Tuning a minibinder against an excisionase-family protein

The target is an excisionase-family DNA binding domain-containing protein from Rhodobacterales, or possibly one domain of it: MSHQPHNSQRKAKSATEHPTAKHGDVLLTVKEVAELDRCSEKTVRRAIDAGHLKCIRVGPNGRLIRIRKADHAAYRYAHTM

The starting design is a 91-residue minibinder: SSYEERRRRAIREVRELIREAKRTGSATTILAVARIAIVAARRRGDLERARRYQRYLEANANGRGAVLDLKNPEGRQIFDEMAALIEVALQ

Structure prediction before any mutation:
Amino acid sequence: MSHQPHNSQRKAKSATEHPTAKHGDVLLTVKEVAELDRCSEKTVRRAIDAGHLKCIRVGPNGRLIRIRKADHAAYRYAHTM
Amino acid sequence: SSYEERRRRAIREVRELIREAKRTGSATTILAVARIAIVAARRRGDLERARRYQRYLEANANGRGAVLDLKNPEGRQIFDEMAALIEVALQ
């Protein structure tokens, strides 16, 4: 009965800790931003090219575009007049 | 009403961003708040404040970002000023 299993099998902190997460650090794709803003991916890319939306480039060739959620929020603030 | 929906959503996201920055101290989130504060200051005609925040933003980008560290009292003071300005701008 009881309740005495034993204690700890818990060992050193496993990598299952999450979320360091900071919603602002979540990465979005161009497609996801377009879906959130209800616009085309082309519009999102134009905003990036114009310097209105900050992005990061990832991947071995730097061809993948990611947008931090925090930077998307700043972009929305600046462009929701 | 579509404009009003987008506006309310943007306001909500900005407030969440400020809360997240305070909770986590994430440099990425703090810098995004600084960019919003610069826009807000410029829109209100407070160009001195906008330039001051721009300098803190640029210093952090050059590896001198200790000023935006919320464990640093100066960094915390500047962040609180930015958050207060933004909150006024959102009302």
């Amino acid at each position: 009965m009881s309740h005495q299993p034993h204690n700890s099998q818990r060992k050193a902190k496993s990598a299952t800790e999450h979320p360091t997460a900071k919603h602002g650090d979540v990465l979005l794709t161009v497609k996801e931003v377009a879906e959130l803003d209800r616009c085309s991916e082309k519009t999102v890319r134009r905003a990036i090219d114009a310097g209105h939306l900050k992005c990061i480039r990832v991947g071995p060739n730097g061809r993948l575009i990611r947008i931090r959620k925090a930077d998307h929020a700043a972009y929305r603030y600046a462009h929701t007049m | 009403s579509s404009y009003e929906e987008r506006r309310r959503r943007a306001i909500r996201e900005v407030r969440e961003l400020i809360r997240e920055a305070k909770r986590t101290g994430s440099a990425t989130t703090i810098l995004a708040v600084a960019r919003i504060a610069i826009v807000a200051a410029r829109r209100r005609g407070d160009l001195e404040r906008a330039r001051r925040y721009q300098r803190y933003l640029e210093a952090n980008a050059n590896g001198r970002g200790a000023v935006l560290d919320l464990k640093n009292p100066e960094g915390r003071q500047i962040f609180d000023e930015m958050a207060a300005l933004i909150e006024v701008a959102l009302q």

The site centers on the target helix carrying Ala70, Asp71, Arg76 and Tyr77, with the stretch from Lys22 to Asp25 alongside. The binder meets it mainly through helices 1 and 2. All structures and binding effects described here are predicted rather than measured. Each candidate makes one edit to the template, meaning the best design so far, and is compared with it.

R35W changes a helix 2 arginine that lies against the target's Lys54 and forms a salt bridge with Asp71. Predicted binding is weaker. Tryptophan only grazes the target's Ala74, and its neutral ring probably cannot make up for the lost charge pair.

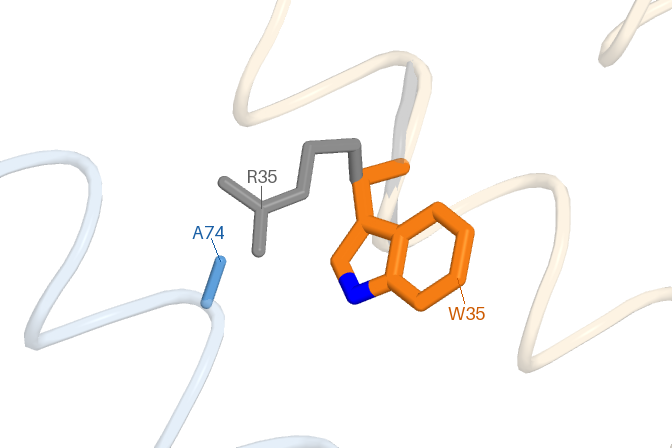
R35W near target Ala74, with the old binder laid onto the new pose; the old side chain is gray, the new one orange and target residues blue. Throughout, dashed lines are the polar contacts of just the one model drawn; the description keeps to bonds found in a majority of the models.

V14L lengthens a helix 1 side chain that rests on the target's Tyr77. The edit is expected to reduce affinity. Leucine touches the same tyrosine, so the contacts do not explain the loss, though its shape may fit less comfortably.

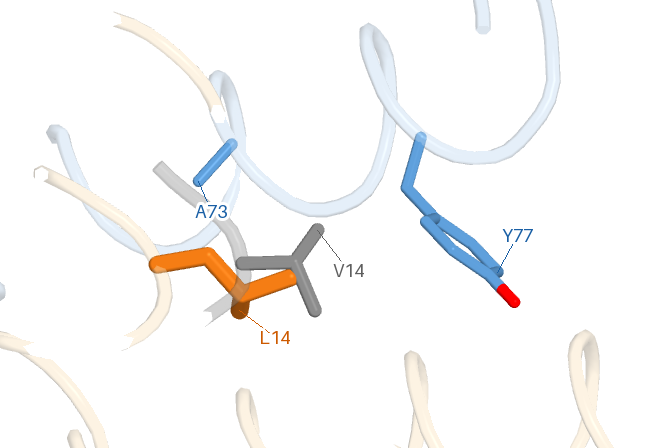
V14L beside target Ala73 and Tyr77.

Y3E replaces a helix 1 tyrosine that just brushes the target's Thr80. Predicted binding is about the same. Glutamate finds no lasting partner, suggesting that the glancing contact adds little. The starting design remains the template.

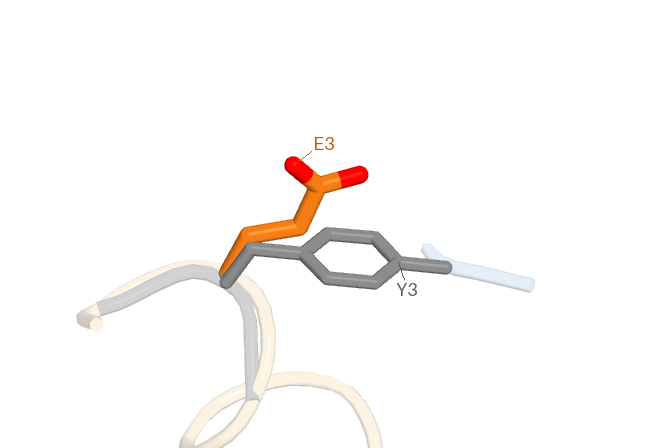
Y3E with the old binder laid onto the new pose and no target residue close enough to draw.

E13V removes a helix 1 glutamate that forms a salt bridge with the target's Arg76. This is computed to be unfavorable. Valine settles against the target's Ala73, while the binder's Arg9 approaches the target's like-charged Arg38 and the binder's Glu20 stops packing against His23 opposite. A small nonpolar contact seems a poor exchange for the salt bridge.

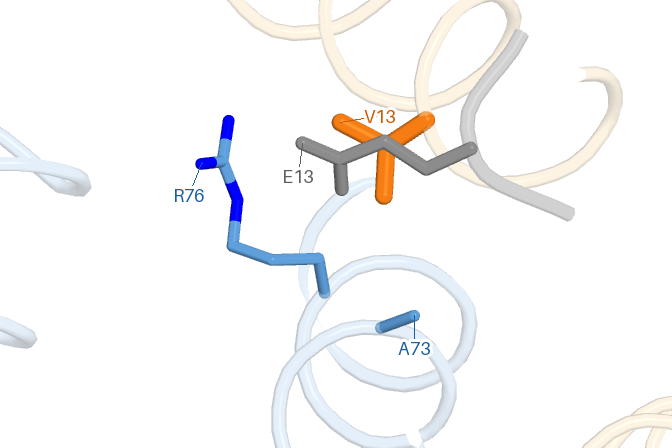
E13V with target Ala73 and Arg76.

R43Y alters a helix 2 arginine that hydrogen-bonds to the backbone of the target's Ala78 and lies against Ala78 and Met81. It is predicted to weaken binding. Tyrosine keeps only the Met81 contact. Elsewhere, binder Tyr3 bonds to the backbone of target Thr80 and binder Ile86 reaches target Tyr77, but these gains apparently fail to offset losing the hold on Ala78.

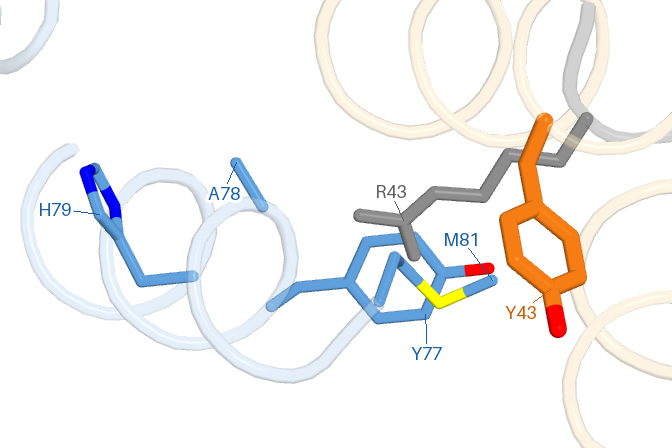
R43Y among target Tyr77, Ala78, His79 and Met81.

R35N puts a short, neutral amide in place of the arginine that meets the target's Lys54 and Asp71. Predicted binding is far weaker, and the binder cannot be placed reliably. Both replacements at this position remove the positive charge facing Asp71, a likely common cause, although there are no dependable contacts to show why asparagine costs more.

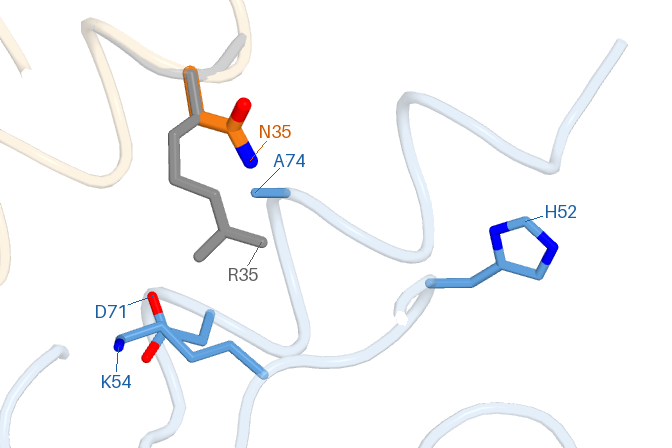
R35N laid onto the earlier design's pose, near target His52, Lys54, Asp71 and Ala74.

R9E reverses the charge of a helix 1 arginine that sits close to the target's Arg76. The edit is expected to enhance affinity. Glu9 forms a salt bridge with Arg76, plausibly turning repulsion into attraction. This candidate becomes the template.

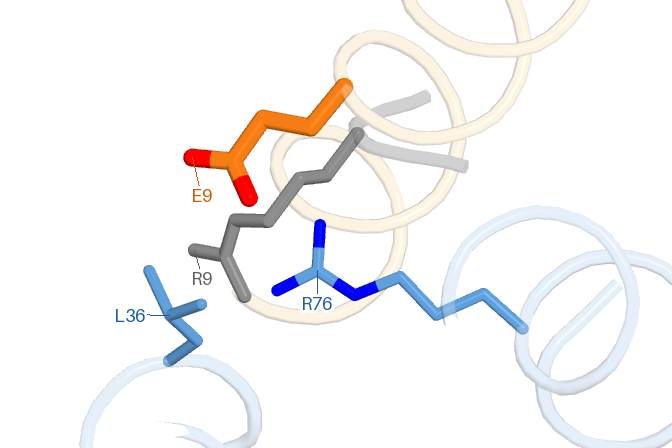
R9E with target Leu36 and Arg76.

I36V trims a helix 2 isoleucine that touches the target's Ala74 and Tyr77. Expected affinity hardly moves, and the template keeps isoleucine. Valine holds both contacts, so the extra methyl group looks dispensable. The binder's Glu20 also loses its hydrogen bond to the backbone of target Gly24.

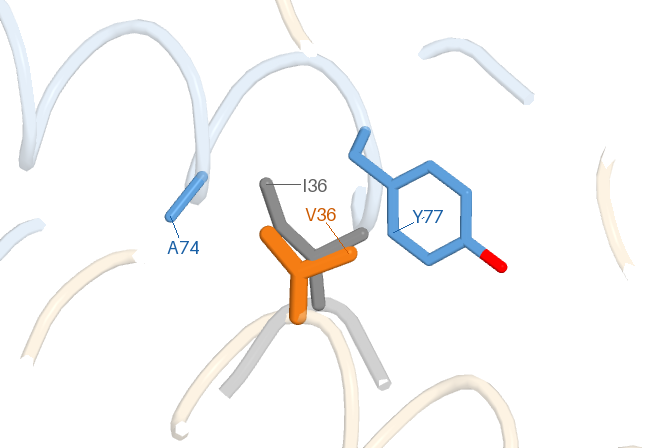
I36V beside target Ala74 and Tyr77.

T28S takes a methyl group from a helix 2 threonine that leans on the target's Arg68. Predicted binding is stronger. Serine keeps that contact and adds a hydrogen bond to the target's Asp25, while binder Arg35 regains its packing against target Lys54. The smaller side chain may be freer to aim its hydroxyl at the carboxylate. The template is now R9E/T28S.

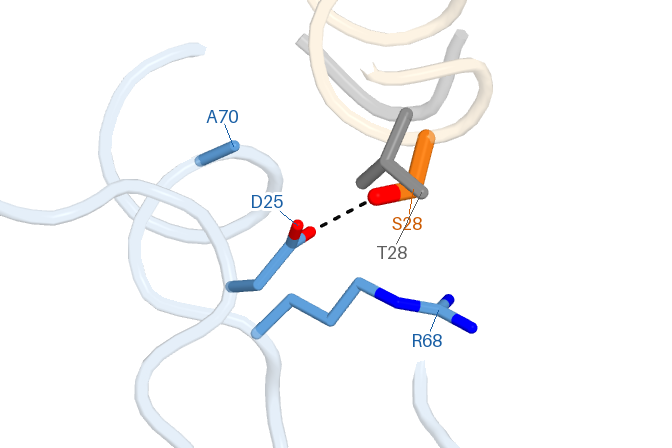
T28S with target Asp25, Arg68 and Ala70.

Q77R changes the binder's Gln77, a helix 4 residue with no stable target contact. The edit is computed to be neutral and is not kept. Arginine finds no partner either, and binder Arg35 slips off target Lys54 at no evident cost.

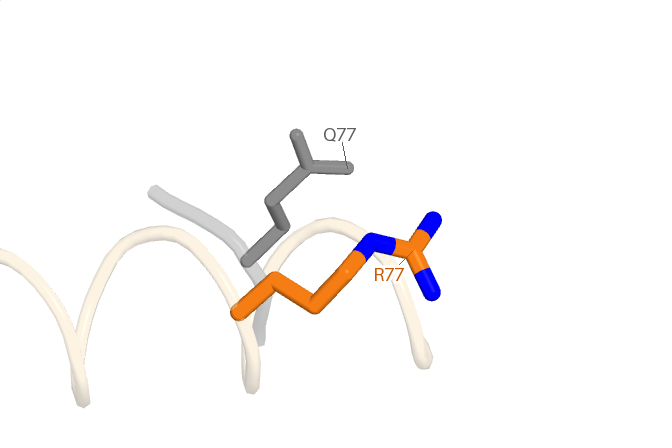
Q77R, with no target residue near enough to draw.

R6K exchanges one positive side chain for another in helix 1, where Arg6 has no persistent contact with the target. Predicted binding is essentially unchanged, so arginine stays. Lysine skims the target's Thr80, probably too lightly to matter.

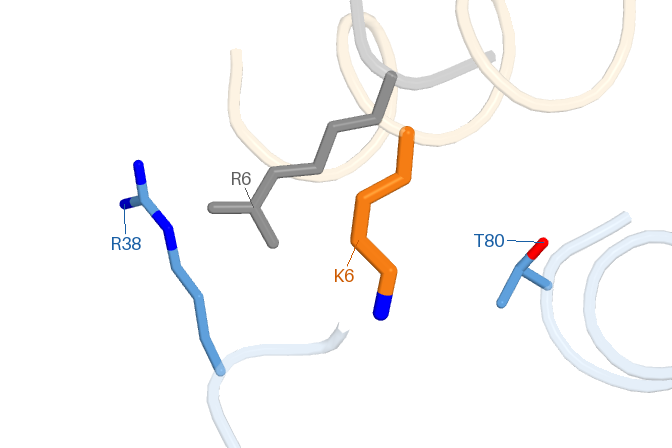
R6K near target Arg38 and Thr80.

E16R reverses the charge of a helix 1 glutamate in faint contact with the target's Lys22. It is expected to reduce affinity. Arg16 lands near the target's Lys69, and binder Glu20 no longer packs against target His23. Repulsion between the two positive side chains is the likely problem.

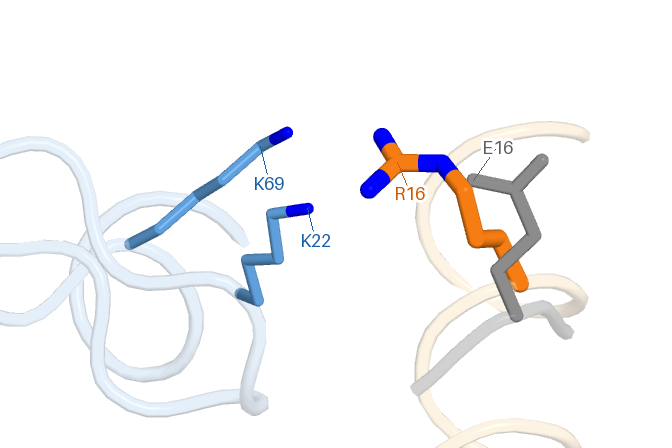
E16R with target Lys22 and Lys69.

A32K replaces a helix 2 alanine that sits against the target's Ala70. This is computed to be strongly unfavorable, and no trustworthy bound arrangement emerges. Facing alanines let helices approach closely, so there is probably no room for a long, charged side chain.

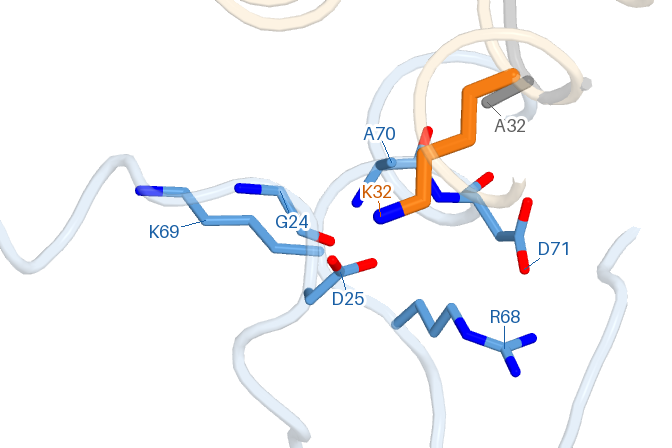
A32K laid onto the earlier design's pose, with nearby target residues including Asp25, Arg68, Ala70 and Asp71.

A10V enlarges a helix 1 alanine that, in the template, touches the target's Met81. The edit is predicted to strengthen binding. Valine reaches the target's Arg76, Tyr77 and Thr80 as well as Met81, and binder Tyr3 gains a hydrogen bond to the Thr80 backbone. Filling spare room appears to outweigh any repulsion as binder Arg6 draws near Arg76. The template becomes R9E/A10V/T28S.

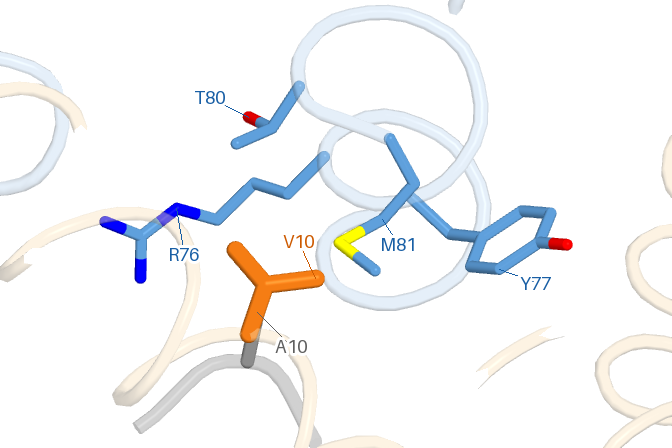
A10V among target Arg76, Tyr77, Thr80 and Met81.

E20S shortens a helix 1 glutamate that rests on the target's His23 and hydrogen-bonds to the backbones of His23 and Gly24. Predicted binding stays level, and the edit is not carried forward. Serine makes no lasting target contact, so the contacts leave this result unexplained. Perhaps the glutamate's bonds are worth little more than those it would make with water.

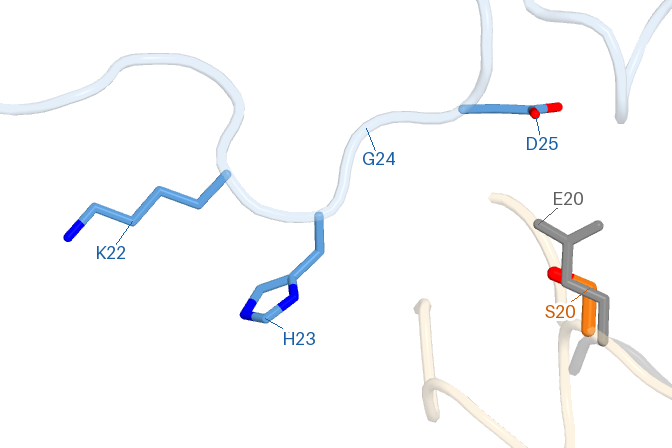
E20S beside target Lys22, His23, Gly24 and Asp25.

R43K changes the helix 2 arginine that now bonds to the backbones of the target's Ala78 and Met81 while lying against Ala78. Expected affinity is similar, and the template stands. Lysine keeps both bonds and shifts its packing to Met81, while binder Glu20 loses its bond to the backbone of target His23. Set beside R43Y, this suggests that a flexible, positive hydrogen-bond donor suits the position.

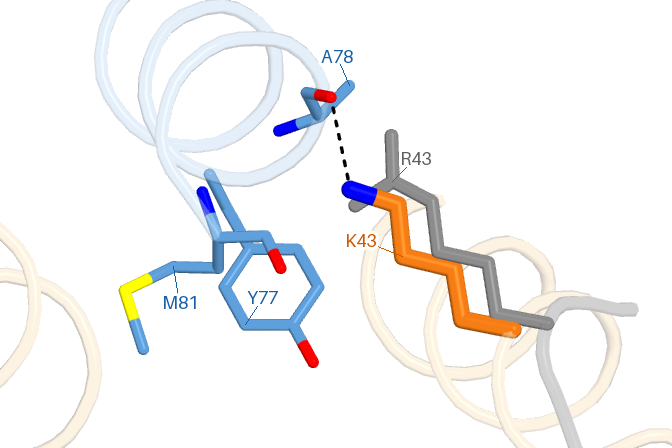
R43K with target Tyr77, Ala78 and Met81.

A40I adds bulk to a helix 2 alanine that only just reaches the target's Tyr77. It is computed to make little difference and is left out. Isoleucine packs against Tyr77, but the binder's Val39 and Arg43 both lose their packing against target Ala78, so gain and loss may cancel.

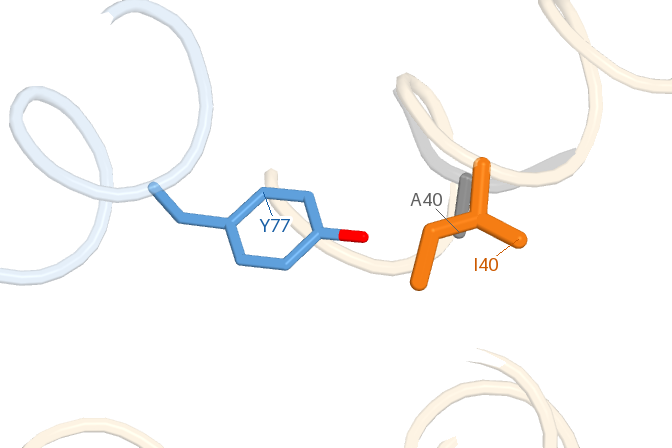
A40I near target Tyr77, with the old binder laid onto the new pose.

The best design overall is R9E/A10V/T28S, with a confidently modelled interface and much stronger predicted binding than the start: SSYEERRREVIREVRELIREAKRTGSASTILAVARIAIVAARRRGDLERARRYQRYLEANANGRGAVLDLKNPEGRQIFDEMAALIEVALQ

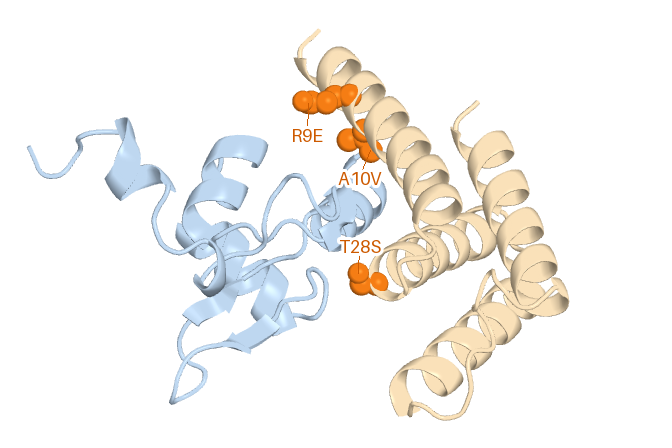
The final complex, with the target pale blue, the binder pale orange and side chains that differ from the start shown as orange spheres.

Against this target, the predictions favor a closely fitted nonpolar core. The binder's Val10, Val14, Ile36, Val39 and Leu90 gather around the target's Tyr77, while binder Leu17 and Ala32 cover target Ala70. The preferred size depends on the position: valine over alanine at 10, valine over leucine at 14, either isoleucine or valine at 36, and alanine far ahead of lysine at 32.

Around that core, they favor complementary polar groups. Binder glutamates at 9 and 13 pair with the target's Arg76, an arginine at 35 pairs with its Asp71, and serines at 26 and 28 bond to its Asp25. Arginine or lysine at 43 holds the target backbone at Ala78 and Met81. Binder positions 3, 6, 20, 40 and 77 tolerate the edits tried. The changes to avoid, by these predictions, are removing the charge at 13 or 35, crowding position 32, putting tyrosine at 43, and placing a positive charge at 9 or 16, close to the target's Arg76 or Lys69.